A tyrosine on a surface loop of the Pc13g00840 protein, from leotiomyceta, was the most distinctive residue of the site covered by this 64-residue helical minibinder. All structures and binding effects described here were predicted by computer, and none was measured in a laboratory.

Target sequence: MDDHITQRLSIIIKNNLHQSGAIAVRNTLVTRGAPYNRCRKPTLMAPEDVNKLVICHGEEGTASFCGSAVYGLGVEGSLDLYHGDARIASLHWNGPWARTGNQFEATNVNSAKYLVNISGIPSHGILGDVSVIVTEVAC

Starting binder: SEEFARELLTPFFFSSTLEELAEKIKKISKEPRKAARELKKRLKEYGVDDDELFERLLREIDKA

That tyrosine, Y71, initially met binder residues F12, V48, D50 and L53. The binder's F13 and F14 covered a patch around target L44 and C66, and its Y46 rested on target A34. Each round made swaps in the reference, meaning the best binder up to that point.

## Round 1: G47→R

The swap G47→R replaced a binder loop glycine that had no lasting target contact. It was predicted to boost binding and became the reference. The arginine lay against target T31, probably adding contact surface that glycine could not offer.

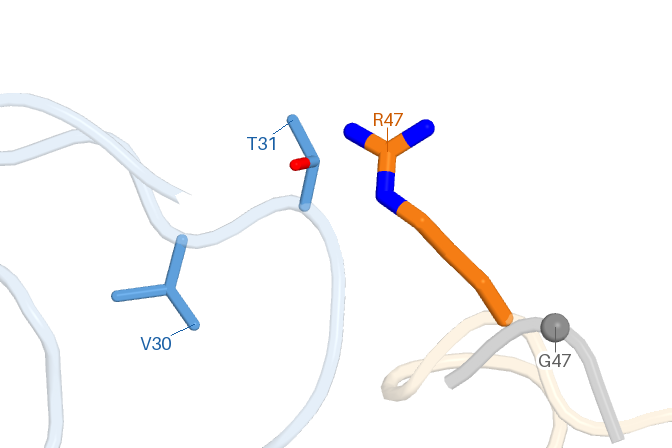
G47→R beside target V30 and T31, with the old residue in gray, the new one in orange and the target's residues in blue. The close-ups each come from a single predicted structure, whose polar contacts are dashed; a bond that most other predictions lack is treated as absent in the text.

## Round 2: R47→M/D50→V

Two binder loop residues changed together: R47, which touched target T31, and D50, which touched target Y71. The variant underperformed badly in silico and was dropped. It had no reliable bound arrangement. The loop may need polar side chains, although the two effects could not be separated.

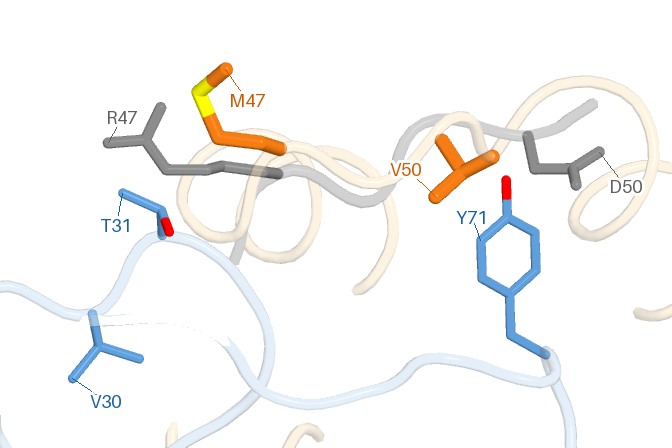
R47→M/D50→V with target V30, T31 and Y71.

## Round 3: T10→F/L53→M

Binder T10, in the first helix, had only grazed target L44, while L53, in the fourth, leaned on target Y71. Swapping both was predicted to diminish binding, so the reference stood. F10 reached target P42 and M53 kept the tyrosine contact, but binder F14 lost target P42 and L44. The new ring may have crowded it aside.

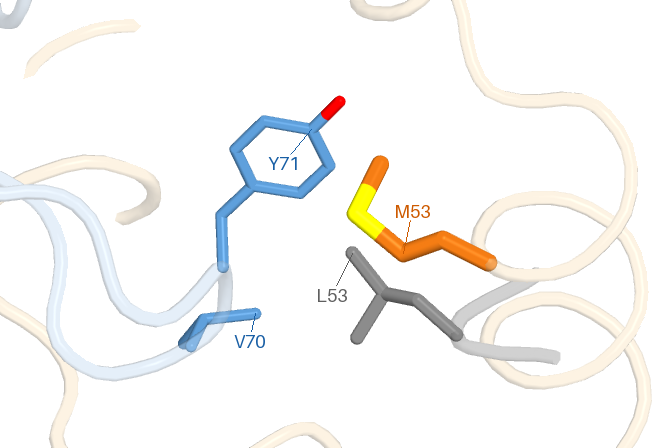
L53→M with target V70 and Y71.

## Round 4: R47→V

Valine replaced the loop arginine that lay against target T31. Predicted binding diminished sharply, and the arginine stayed. No convincing complex emerged. Since even glycine had allowed one, losing the T31 contact seemed an insufficient explanation. Valine branches close to the backbone and may have strained the loop.

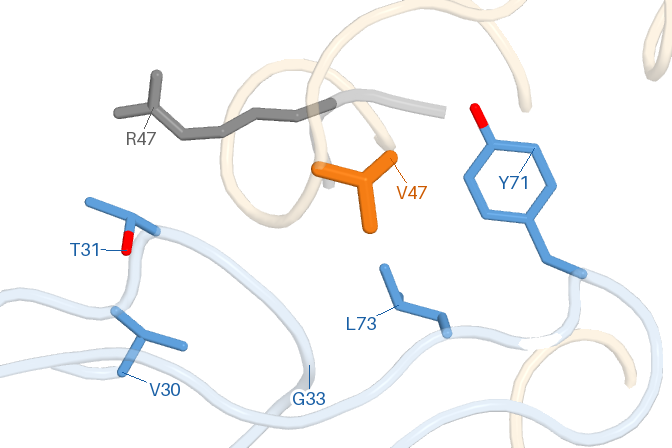
R47→V with target V30, T31, G33, Y71 and L73.

## Round 5: F14→Q

Glutamine replaced a first-helix phenylalanine that had contacted target Y36, P42, L44 and C66. This design underperformed in silico and was set aside. Q14 made no consistent contact, suggesting that a flexible, polar amide was a poor substitute for a ring on this largely nonpolar patch.

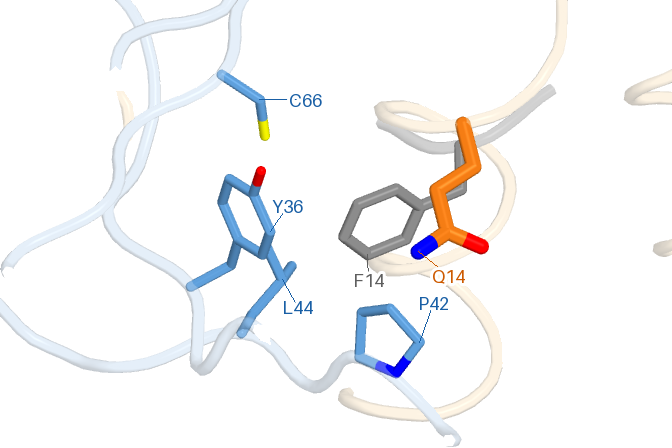
F14→Q with target Y36, P42, L44 and C66.

## Round 6: T17→M/V48→K

Both swaps fell in binder loops, where T17 had brushed target V70 and V48 had nestled against target Y71 and L73. Together they were predicted to diminish binding greatly, and neither was kept. The binder could not be placed with confidence. Putting a charge against two hydrophobic side chains was a plausible cause, though methionine may have contributed.

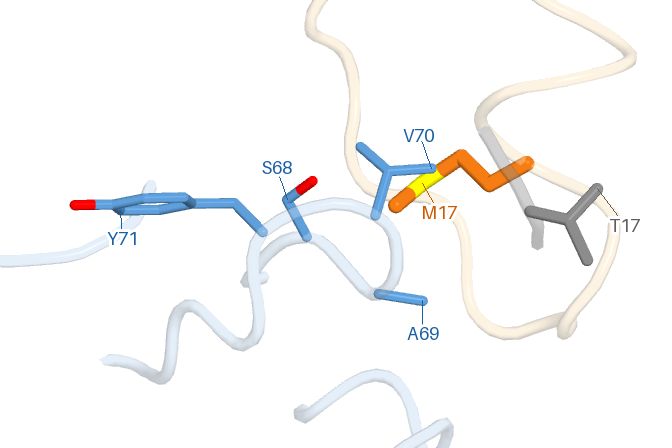
T17→M, with the variant overlaid on the reference pose, near target S68, A69, V70 and Y71.

## Round 7: T10→E/L53→F

Glutamate replaced binder T10, at the edge of target L44, and phenylalanine replaced binder L53, against target Y71. The pair outperformed the reference in silico, and both swaps were carried forward.

E10 lay along target T43 and L44 and hydrogen-bonded to the L44 backbone, while F53 covered target V70 as well as Y71. Binder F14 gained target T43 and lost C66. The added hydrogen bond, the broader aromatic surface or both could explain the gain.

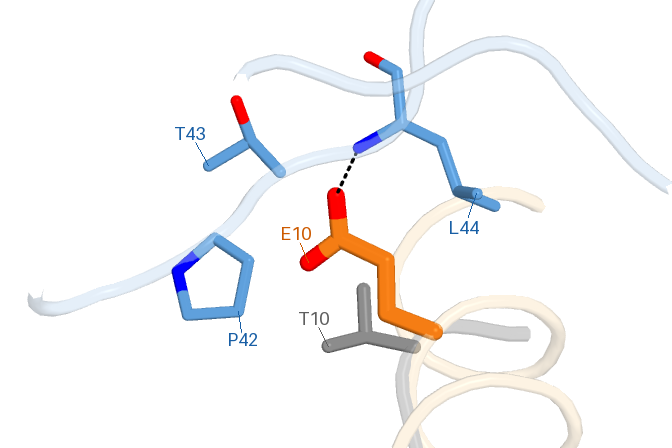
T10→E with target P42, T43 and L44.

## Round 8: S16→E/K24→R

Binder loop residue S16 had skimmed target A69 and V70, and K24, in the second helix, had no regular target partner. Predicted binding was essentially unchanged, and the reference was retained. E16 remained just as peripheral and R24 found no partner either, which probably explained the indifference.

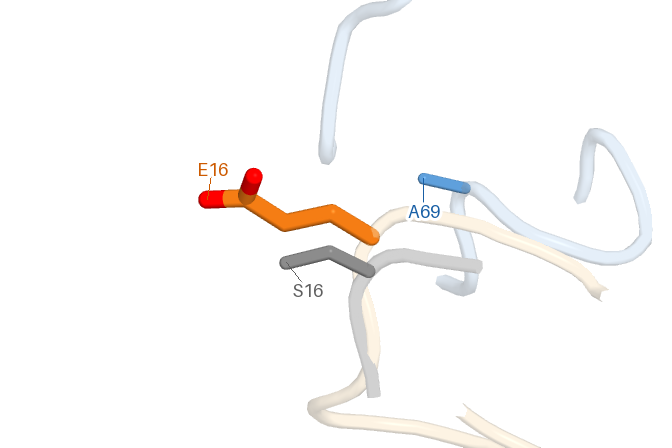
S16→E beside target A69.

## Round 9: F12→H/F53→D

Two binder rings were swapped. F12 had touched target S68 and Y71, with a backbone hydrogen bond to S68, and F53 had covered target V70 and Y71. In silico, the variant underperformed by a wide margin and was discarded. It lacked a dependable binding position, perhaps because the more polar pair stripped hydrophobic cover from the target tyrosine.

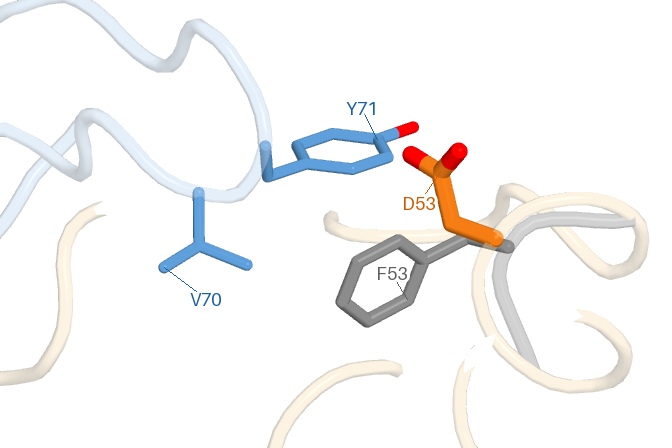
F53→D, with the variant overlaid on the reference pose, near target V70 and Y71.

## Round 10: V48→I/F53→M

Isoleucine replaced binder V48, which met target Y71 and L73, and methionine replaced binder F53, which met target V70 and Y71. The combination was predicted to diminish binding steeply and was not adopted. I48 kept both partners, whereas M53 kept only Y71. Losing the ring and its reach to V70 may have mattered, but crowding by isoleucine could not be excluded.

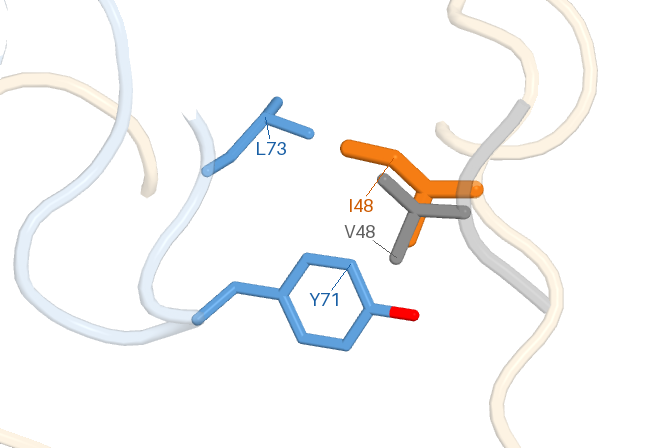
V48→I with target Y71 and L73.

## Round 11: S16→E/R47→N

This round altered binder S16, in glancing contact with target A69 and V70, and binder R47, against target T31. The design performed about level with the reference in silico and did not replace it. E16 again stayed marginal, while N47 hydrogen-bonded to the T31 backbone. Position 47 thus seemed not to require a positive charge.

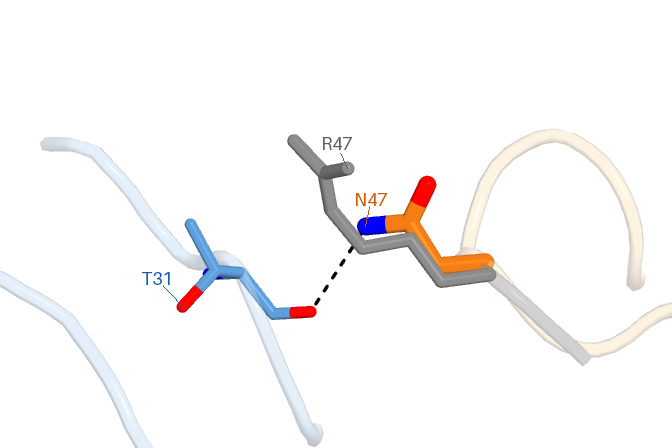
R47→N beside target T31.

## Round 12: R6→W/T17→I

R6, in the binder's first helix, had hydrogen-bonded to the backbone of target L44, and binder T17 had lightly touched target V70. The swaps left predicted binding about the same and were not carried forward. W6 rested on target L44 and M45, and I17 reached target H4. The new packing may have offset the lost hydrogen bond.

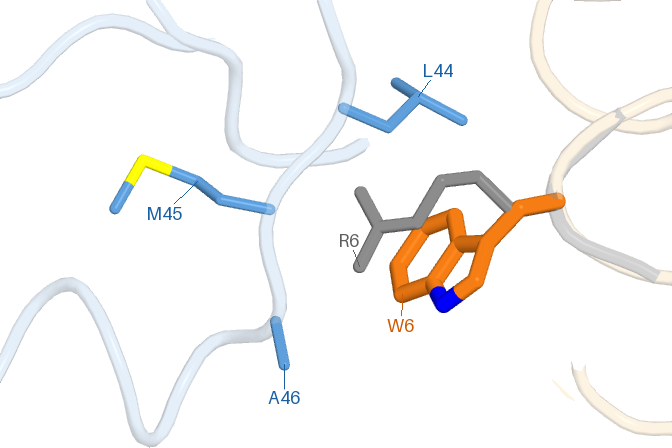
R6→W with target L44, M45 and A46.

## Round 13: R6→W/F13→S

Tryptophan again replaced the arginine bonded to target L44, while serine replaced binder F13, which had sat among target G33, A34, L44 and C66. The result underperformed severely in silico and was rejected. No trustworthy complex was found. Because R6→W had been tolerated in round 12, removal of the F13 ring was the likelier cause.

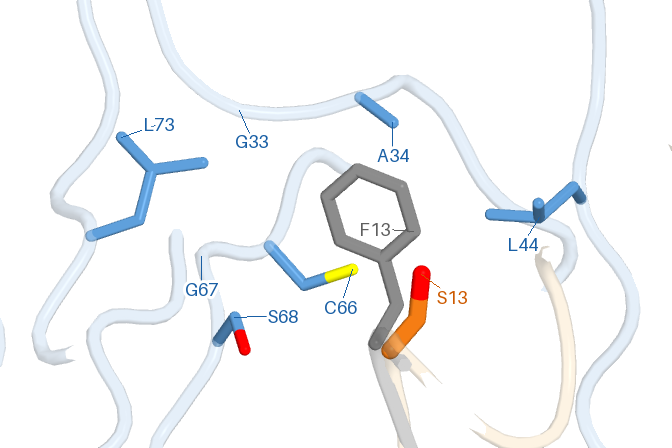
F13→S, with the variant overlaid on the reference pose, among target G33, A34, L44, C66, G67, S68 and L73.

## Round 14: F13→L

The same first-helix ring, seated against target G33, A34, L44 and C66, was changed to leucine. This single swap was predicted to diminish binding greatly, so F13 remained. L13 only grazed target G67 and S68. Binder E10 lost target T43, and binder S16 gained a backbone hydrogen bond to target H4, suggesting that the binder had shifted. The patch apparently needed phenylalanine's size and flat shape as well as its hydrophobicity.

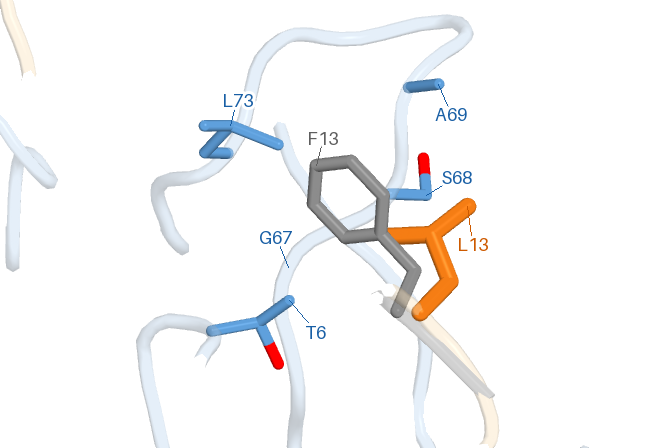
F13→L, with the old binder overlaid on the new pose, near target T6, G67, S68, A69 and L73.

## Round 15: R6→D/F53→I

Binder R6 had bonded to the target L44 backbone, and binder F53 had spanned target V70 and Y71. Their replacements underperformed heavily in silico, leaving the reference in place. D6 held no stable contact, I53 touched only Y71, and binder D50 lost a hydrogen bond to that tyrosine. Aspartate cannot donate arginine's hydrogen bond and isoleucine covers less than a ring, so either swap could have hurt.

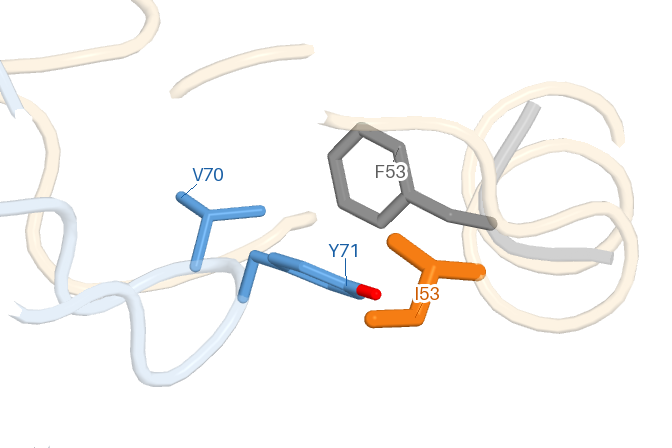
F53→I with target V70 and Y71.

## Round 16: F12→Q

Glutamine replaced first-helix F12, which had lain against target S68 and Y71 and made a backbone hydrogen bond to S68. Predicted binding diminished drastically, and the swap was dropped. The binder's placement became uncertain. Glutamine could in principle make the same backbone bond, so the ring's packing was probably what mattered.

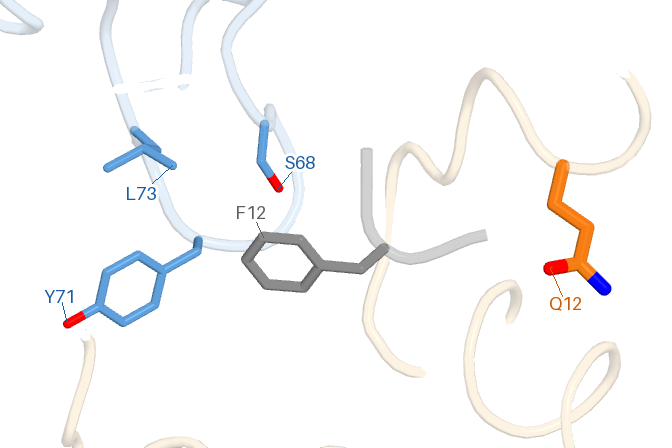
F12→Q, with the variant overlaid on the reference pose, near target S68, Y71 and L73.

## The resulting binder

The best design was that of round 7, carrying T10→E/G47→R/L53→F. It far outperformed the starting binder in silico, and its interface was predicted with confidence.

Final sequence: SEEFARELLEPFFFSSTLEELAEKIKKISKEPRKAARELKKRLKEYRVDDDEFFERLLREIDKA

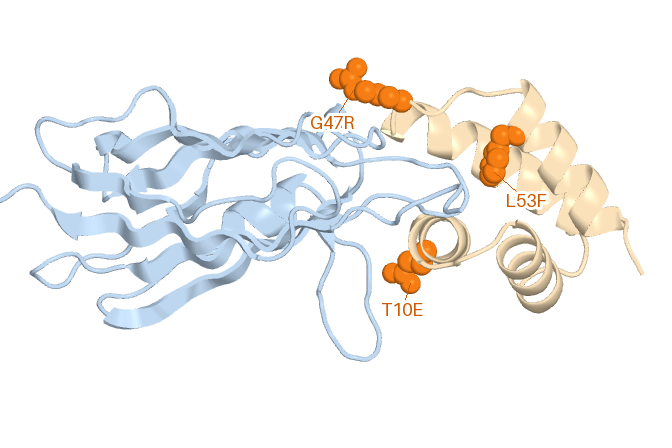
The whole final complex, with the target in pale blue, the binder in pale orange and the side chains changed by T10→E/G47→R/L53→F as orange spheres.

## What the target wanted

The predictions favored three consecutive phenylalanines on the binder's first helix: F12 against target S68 and Y71, F13 among target G33, A34, L44 and C66, and F14 over target Y36, P42, T43 and L44. Single swaps supported each, with the largest penalties at 12 and 13. Around target V70, Y71 and L73, the favored binder set was V48, D50 and an aromatic ring at 53, although that evidence came from paired swaps.

Polar binder residues suited the edges: glutamate at 10, tested only alongside F53, reached the target L44 backbone, and arginine or asparagine at 47 met target T31. Binder positions 16 and 24 tolerated the swaps tried. The predictions argued against replacing any of the three first-helix rings or placing valine at 47 and, less certainly, against a charge at 48 or a nonaromatic side chain at 53.